# Reading a Nanobody Interface on Acyl Carrier Protein

One aspartate stands out on this patch of acyl carrier protein: it is an acidic residue with a lysine just before it and an arginine two places after. A binder here has to satisfy opposite charges in a very small space. The target is a small bacterial protein that carries growing fatty acid chains, and the binder is a nanobody, numbered sequentially along the chain shown.

Every structure and every ranking below is computed by a model; nothing has been measured in an assay, so whether any design really binds is unknown.

Target sequence: MNSYEQSYQQTLQQLKEKLIELFELEEAELVADARLYQDLDIDSIDTVDLMVELKKHIGKDLSPKLFKDARTIDDVVKIIVEI

Starting nanobody: QVQLVESGGGLVQAGGSLRLSCAVSGRTGNFPTMGWFRQAPGKEREFVAGIALNGVTTYVADSAKGRFTISRDNAKNSVYLQMDSLKPEDTALYYCAASEAAGLSRAPEPGRYDYWGQGTQVTVSS

This is the structural model for those sequences.
Amino acid sequence: MNSYEQSYQQTLQQLKEKLIELFELEEAELVADARLYQDLDIDSIDTVDLMVELKKHIGKDLSPKLFKDARTIDDVVKIIVEI
Amino acid sequence: QVQLVESGGGLVQAGGSLRLSCAVSGRTGNFPTMGWFRQAPGKEREFVAGIALNGVTTYVADSAKGRFTISRDNAKNSVYLQMDSLKPEDTALYYCAASEAAGLSRAPEPGRYDYWGQGTQVTVSS
Repeated sequence: MNSYEQSYQQTLQQLKEKLIELFELEEAELVADARLYQDLDIDSIDTVDLMVELKKHIGKDLSPKLFKDARTIDDVVKIIVEI
Repeated sequence: QVQLVESGGGLVQAGGSLRLSCAVSGRTGNFPTMGWFRQAPGKEREFVAGIALNGVTTYVADSAKGRFTISRDNAKNSVYLQMDSLKPEDTALYYCAASEAAGLSRAPEPGRYDYWGQGTQVTVSS
């Protein structure tokens, strides 16, 4: 598994743990193509809360404008890896 | 005011090389997504390559894979396109573009970019 894939899987796991903790979601719902709003009921306010909590663990600048085009779990993970 | 200024275009023989540069000014810090597009007369603007803020993750269009390399120098707020093995069909006006959004999966979409340069002409003769 290359360096990008390792970072992706680590970030995906961190995101899933926070989604479960903050929004009481089930792990089975947290598939890569799950849509944040339509599938998981995560709105823009929820997304800000999520990024605040993730920043504590990831240590990257997770400003909301970076994520304006993110719609799925996969989108969020890729953005975190790429910044 | 944010400005993107391309340079490095010119006339080159088929099989030759050129290196394009894009200097970003008027912004503190670096754009999370930078890209290169091109447009030949009578054709739609075509994505060439994109690069993420980390300077390592890139996305190169199929027409350019193996021939073109995108890179960036965040200290100089600059983005580059190394073009090797040039073909006449590479003749186009090349544009630098920048986005405040991250995520290279949508890098080919022109509408995601907030700022555009004026372009630099690349002409490849046979």

The aspartate is target Asp69, flanked by Lys68 and Arg71. In the starting model, binder Arg112 forms a salt bridge with Asp69, and binder Asp114 forms one with Lys68. Nearby, target Leu66 and Ile79 offer a greasy surface to binder Ala102, in CDR3. At the far end, target Glu82 and Ile83 meet CDR2 residues Ala52, Leu53, Asn54 and Thr57. Each design below is compared with the reference, meaning the best design so far, which at first is the starting nanobody.

## 1. Alanine 52 to glycine

What happens when CDR2 residue Ala52 gives up its small side chain, in the substitution alanine 52 to glycine?

Prediction: the design ranks about level with the reference, which stays as it is. Ala52 rests against target Glu82, and Gly52 hardly meets it. Elsewhere, Leu53 gains a backbone-to-backbone hydrogen bond with Glu82, and Arg106 gains a salt bridge with Asp69. These gains may offset the lost contact.

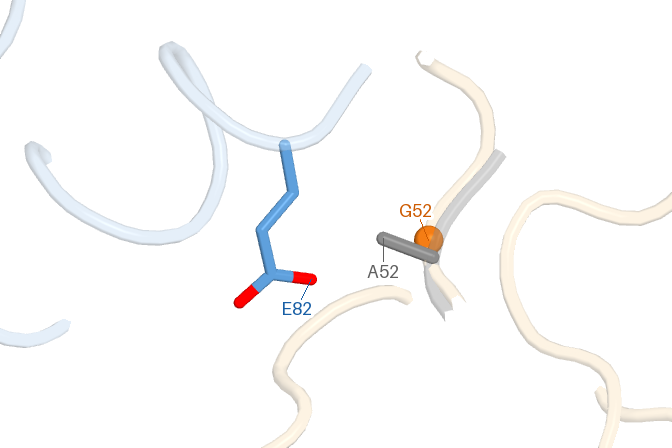
Alanine 52 to glycine beside target Glu82, with the old side chain in gray, the new one in orange and the target in blue. Dashes in these pictures mark polar contacts in a single prediction; some don't hold up in repeat predictions, and the text doesn't count them.

## 2. Asparagine 54 to tyrosine

How does the CDR2 loop take a large aromatic ring, in the substitution asparagine 54 to tyrosine?

Prediction: the design ranks far worse, and the reference is unchanged. Asn54 uses its side chain to hydrogen-bond to the backbone of target Val81, while its own backbone pairs with that of Glu82. With Tyr54 the model finds no placement it can trust, so the new contacts cannot be read. Tyrosine's bulk is a likely reason.

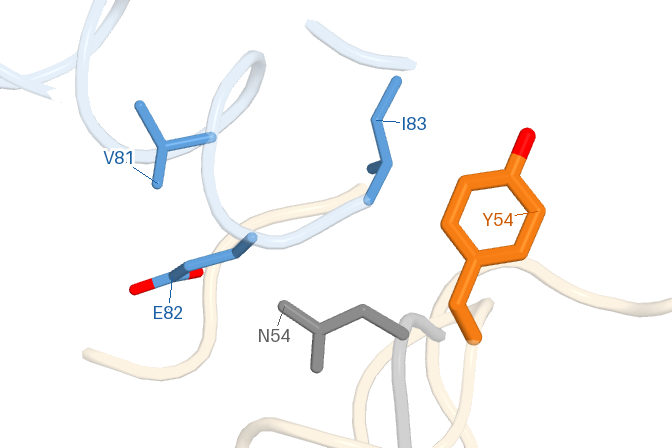
Asparagine 54 to tyrosine, with target Val81, Glu82 and Ile83.

## 3. Alanine 102 to valine

Does a slightly larger greasy side chain suit CDR3, in the substitution alanine 102 to valine?

Prediction: this design is predicted to bind worse, so the reference stays. Ala102 touches target Leu66 and Ile79 and shares a backbone-to-backbone hydrogen bond with Leu66. Val102 keeps Ile79 and reaches Glu82, but loses Leu66 altogether as the whole binder shifts. Ser105 picks up hydrogen bonds to Glu82, while Pro32, Leu53 and Asn54 each lose a contact. The added bulk probably forces the shift.

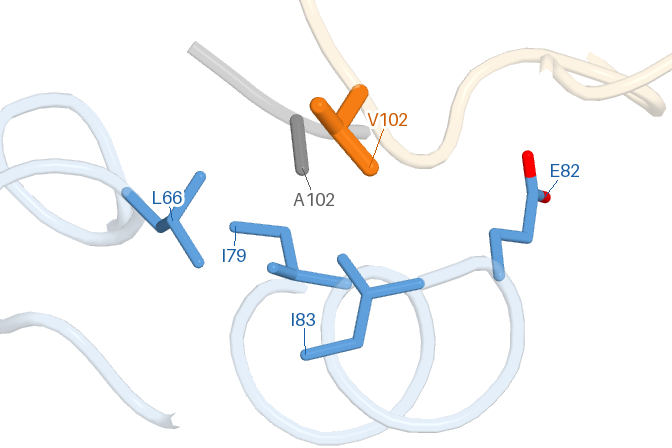
Alanine 102 to valine, with target Leu66, Ile79, Glu82 and Ile83.

## 4. Arginine 112 to aspartate

What if the charge at this CDR3 position is reversed, in the substitution arginine 112 to aspartate?

Prediction: the substitution is predicted to destabilize the complex, and the reference holds. Arg112 forms a salt bridge with target Asp69. Asp112 instead places a second negative charge near it, so attraction most likely gives way to repulsion.

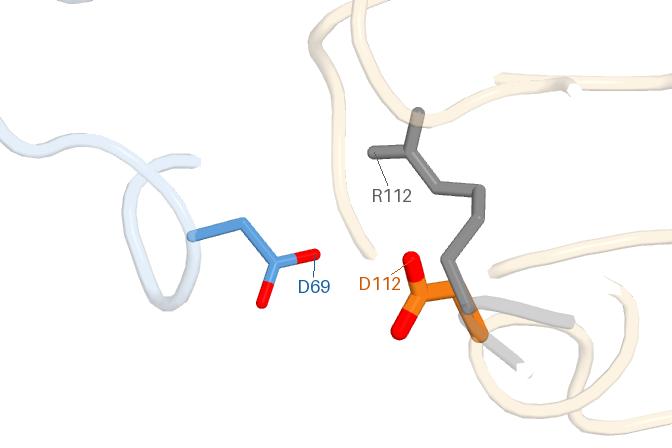
Arginine 112 to aspartate, with target Asp69.

## 5. Alanine 101 to phenylalanine

Can CDR3 use an aromatic ring one place earlier than Ala102, in the substitution alanine 101 to phenylalanine?

Prediction: the design ranks worse, leaving the reference in place. Ala101 lies against target Lys68; Phe101 covers both Lys65 and Lys68. Binder Arg106 also moves away from the like charge of target Arg71, which ought to help. The contacts therefore do not explain the drop, though the ring's size may be hard to accommodate.

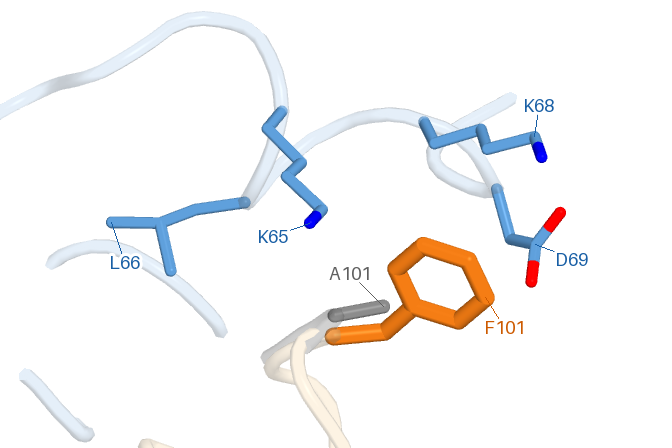
Alanine 101 to phenylalanine, with target Lys65, Leu66, Lys68 and Asp69.

## 6. Glutamate 109 to aspartate with arginine 112 to lysine

What do two charge-preserving changes in CDR3 do together: glutamate 109 to aspartate and arginine 112 to lysine?

Prediction: the pair ranks better and becomes the new reference. Lys112 keeps the salt bridge with target Asp69 that Arg112 made, while residue 109 has no steady target contact before or after. Several contacts from Ala52, Asn54 and Leu104 to the Val81 and Glu82 region disappear, so the contacts do not account for the gain. Nor can it be assigned to either substitution.

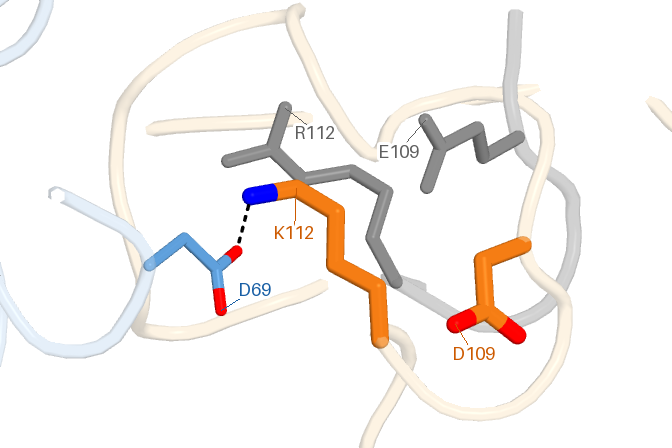
Arginine 112 to lysine and glutamate 109 to aspartate, with target Asp69.

## 7. Alanine 102 to glycine

What if position 102 loses its side chain, in the substitution alanine 102 to glycine?

Prediction: this design is predicted to bind better, and it becomes the reference. Gly102 keeps the backbone-to-backbone hydrogen bond with target Leu66 but gives up Ala102's side-chain contacts with Leu66 and Ile79. A salt bridge between binder Glu100 and target Lys65 is lost too. Since contacts only fall away, the likeliest benefit is relief from crowding.

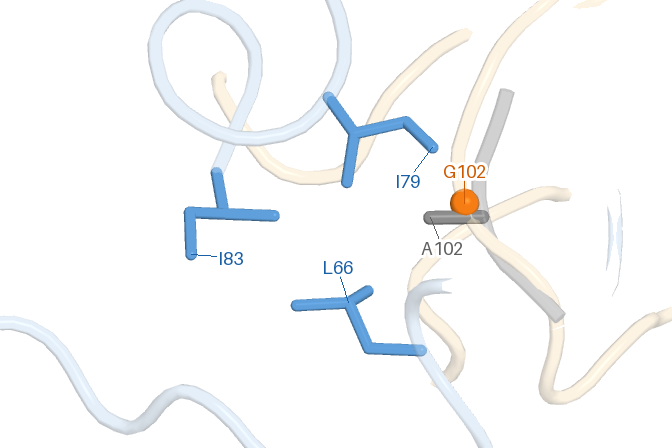
Alanine 102 to glycine, with target Leu66, Ile79 and Ile83.

## 8. Alanine 101 to glutamine

How does position 101 respond to a longer, polar side chain, in the substitution alanine 101 to glutamine?

Prediction: the design ranks far worse, and the reference stays. In the reference, Ala101 only grazes target Lys65, Leu66, Lys68 and Asp69. The model cannot settle on a dependable position for Gln101, so there are no new contacts to interpret. Its greater length may be the problem.

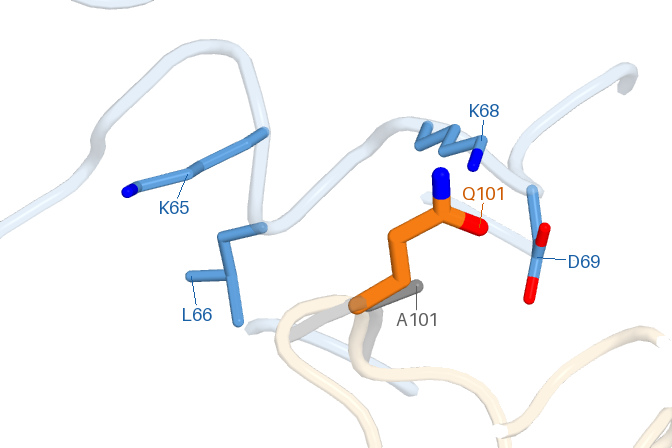
Alanine 101 to glutamine, laid onto the earlier design's pose, with target Lys65, Leu66, Lys68 and Asp69.

## 9. Glycine 103 to asparagine

Would a polar side chain help where CDR3 has none, in the substitution glycine 103 to asparagine?

Prediction: the substitution is predicted to destabilize the complex, so the reference is kept. Gly103 lightly grazes target Ile79 and Glu82, whereas Asn103 presses on Ile79. The Leu104 backbone gains a hydrogen bond to Glu82, and Asp114 gains a salt bridge with Lys68. Despite these gains the ranking falls, perhaps because a polar group now sits against greasy Ile79.

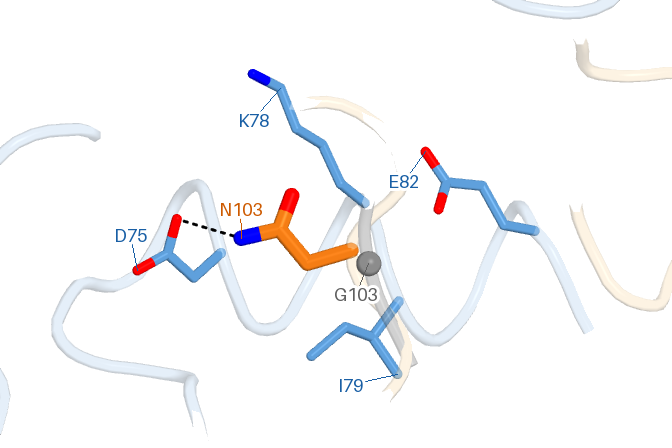
Glycine 103 to asparagine, with target Asp75, Lys78, Ile79 and Glu82.

## 10. Glycine 102 to alanine with alanine 107 to valine

What follows from adding a little bulk at two CDR3 positions: glycine 102 to alanine and alanine 107 to valine?

Prediction: the design ranks far worse, and the reference is unchanged. Ala102 keeps the backbone bond with target Leu66 and regains contact with Ile79, and the Asn54 side chain again bonds to the Val81 backbone. Residue 107 has no steady target contact either way. Alanine at 102 alone would simply restore the previous reference, which trails by less, so Val107 may add to the harm.

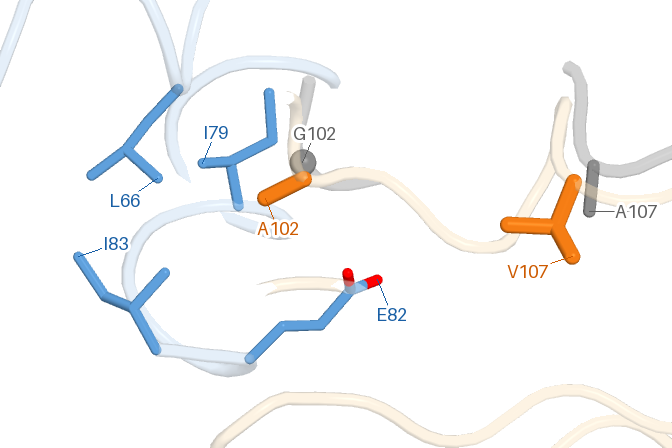
Glycine 102 to alanine and alanine 107 to valine, with target Leu66, Ile79, Glu82 and Ile83.

## 11. Serine 105 to phenylalanine

What does an aromatic ring do further along CDR3, in the substitution serine 105 to phenylalanine?

Prediction: the design ranks better and becomes the reference. Ser105 has no steady target contact, but Phe105 lies against target Asp75 and Ile79. The Leu104 backbone also gains a hydrogen bond to Glu82. The ring probably helps by covering greasy Ile79.

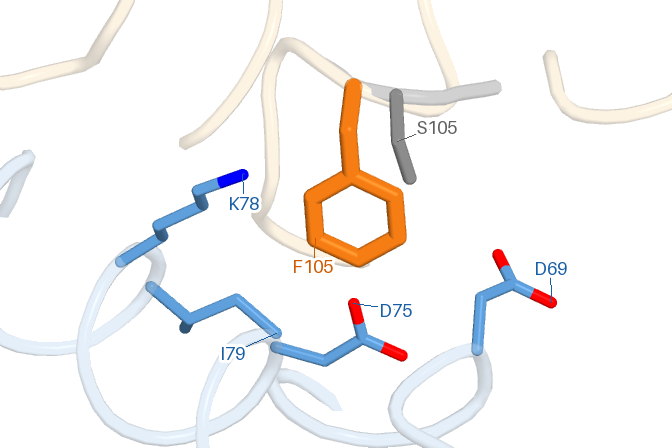
Serine 105 to phenylalanine, with target Asp69, Asp75, Lys78 and Ile79.

## 12. Alanine 101 to phenylalanine with arginine 106 to aspartate

How does CDR3 handle a new ring and a reversed charge together: alanine 101 to phenylalanine and arginine 106 to aspartate?

Prediction: this design ranks far worse, and the reference remains. Arg106 contacts target Asp69 and forms a salt bridge with it; Ala101 makes only glancing contacts. Neither new residue gets a trustworthy placement. Asp106 would be expected to repel Asp69, but the two effects cannot be separated here.

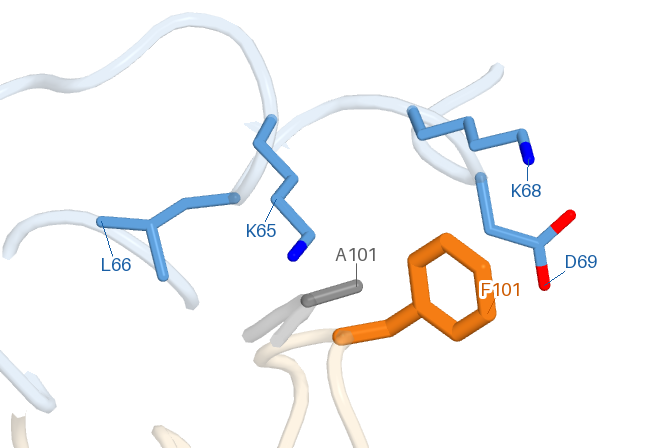
Alanine 101 to phenylalanine, with target Lys65, Leu66, Lys68 and Asp69.

## 13. Glutamate 100 to glutamine with leucine 104 to isoleucine

Do two close look-alikes change anything in CDR3: glutamate 100 to glutamine and leucine 104 to isoleucine?

Prediction: the pair ranks about the same, so the reference stays. Gln100 still lies against target Lys65 and adds a hydrogen bond to it. Ile104 keeps both the backbone hydrogen bond to Glu82 and the side-chain contact that Leu104 made. With the interface so well preserved, a level result is unsurprising.

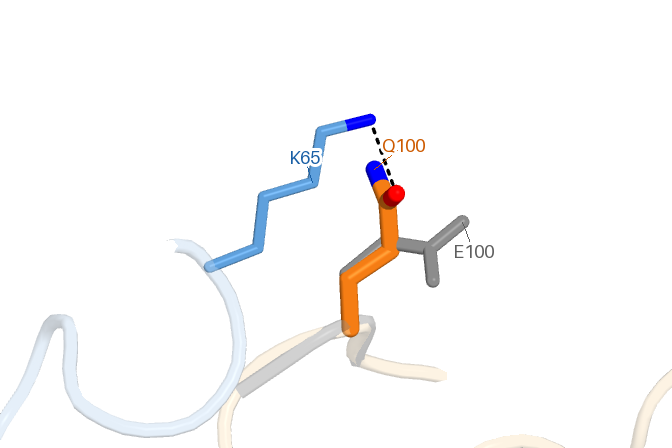
Glutamate 100 to glutamine, with target Lys65.

## 14. Glycine 103 to lysine

Could a long, positively charged side chain work at this position, in the substitution glycine 103 to lysine?

Prediction: the design ranks far worse, and the reference is kept. Gly103 just grazes target Ile79 and Glu82. A lysine might be hoped to pair with Glu82, but the model gives it no reliable position. A long, charged chain is probably a poor fit beside Ile79.

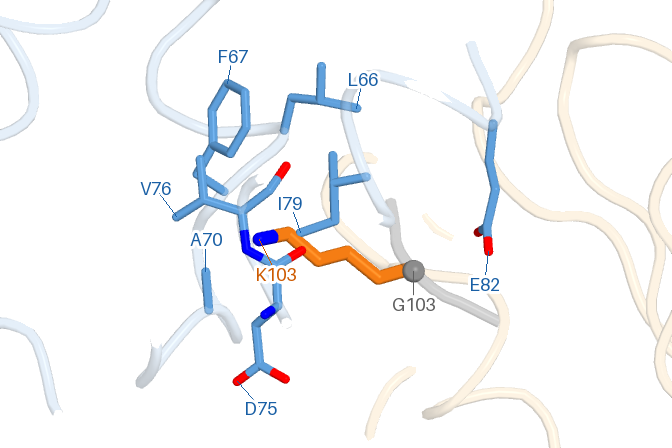
Glycine 103 to lysine, laid onto the earlier design's pose, with target Leu66, Phe67, Ala70, Asp75, Val76, Ile79 and Glu82.

## 15. Alanine 101 to valine

What does a compact, branched side chain do, in the substitution alanine 101 to valine?

Prediction: the design is predicted to bind about as well as the reference, which does not change. Ala101's glancing contacts become firmer ones between Val101 and target Lys68 and Asp69. A greasy side chain probably gains little from charged neighbours.

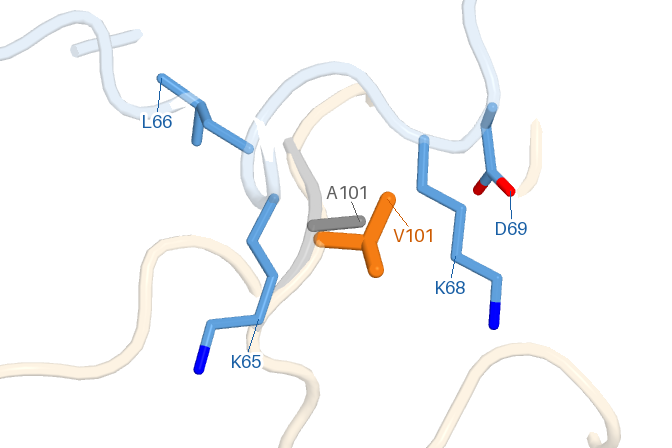
Alanine 101 to valine, with target Lys65, Leu66, Lys68 and Asp69.

## 16. Phenylalanine 105 to asparagine

What if the ring at 105 is exchanged for a small polar group, in the substitution phenylalanine 105 to asparagine?

Prediction: the design ranks worse, so the reference stands. Phe105 covers target Asp75 and Ile79; Asn105 instead hydrogen-bonds through its side chain to the backbone of Asp69. Ala52 loses its contact with Glu82, as does the Leu104 backbone its hydrogen bond. One new polar bond probably does not replace the greasy cover.

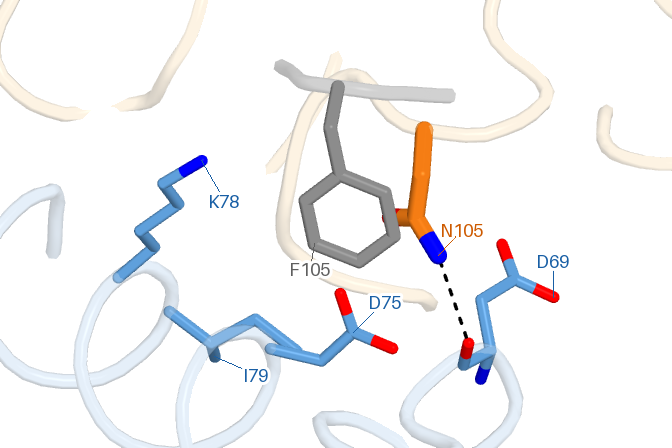
Phenylalanine 105 to asparagine, with target Asp69, Asp75, Lys78 and Ile79.

## The design that remains

The best design overall is the one from design 11. It carries Gly102, Phe105, Asp109 and Lys112, and it ranks far better than the starting nanobody, with a confidently predicted interface.

Final nanobody: QVQLVESGGGLVQAGGSLRLSCAVSGRTGNFPTMGWFRQAPGKEREFVAGIALNGVTTYVADSAKGRFTISRDNAKNSVYLQMDSLKPEDTALYYCAASEAGGLFRAPDPGKYDYWGQGTQVTVSS

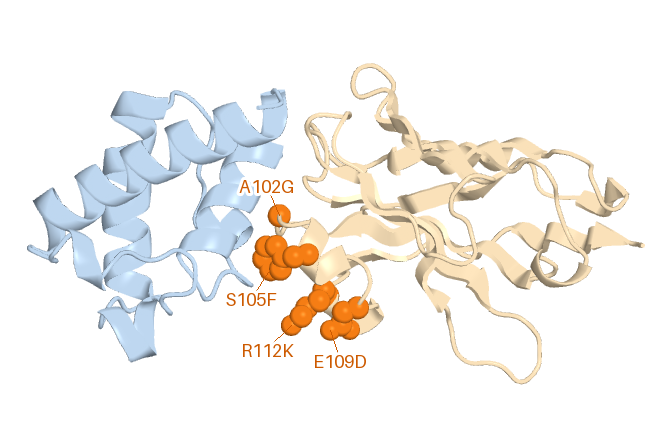
The whole final complex, with the target in pale blue, the binder in pale orange and the side chains that differ from the start as orange spheres.

## What this target wants from a binder

The predictions favor positive charge facing target Asp69. Lys112 and Arg106 both form salt bridges with it in the final model, and aspartate at 112 ranks worse. Lysine may or may not improve on arginine there, because it arrived together with Asp109.

They favor an aromatic ring at 105, over target Ile79 and Asp75: phenylalanine outranks both serine and asparagine. Rings are not welcome everywhere, though, as tyrosine at 54 shows. Asparagine there suits the backbone around Val81 and Glu82.

The stretch from 101 to 103 calls for small residues. Position 102 does best as glycine, bonding to Leu66 through its backbone. Position 103 also favors glycine over asparagine or lysine. Position 101 tolerates alanine or valine, while phenylalanine and glutamine fare worse.

Near Glu82, the Leu104 backbone and the CDR2 loop supply much of the contact, and Ala52 can shrink to glycine at little predicted cost. Pro32 against Leu66, Leu53 against Ile83 and Thr57 against Glu82 complete the modelled interface, but no substitution tests them.

Above all, avoid negative charge facing Asp69 and bulk where the loop runs close to the target. More contacts do not guarantee a better ranking: several designs gain them and still fall behind.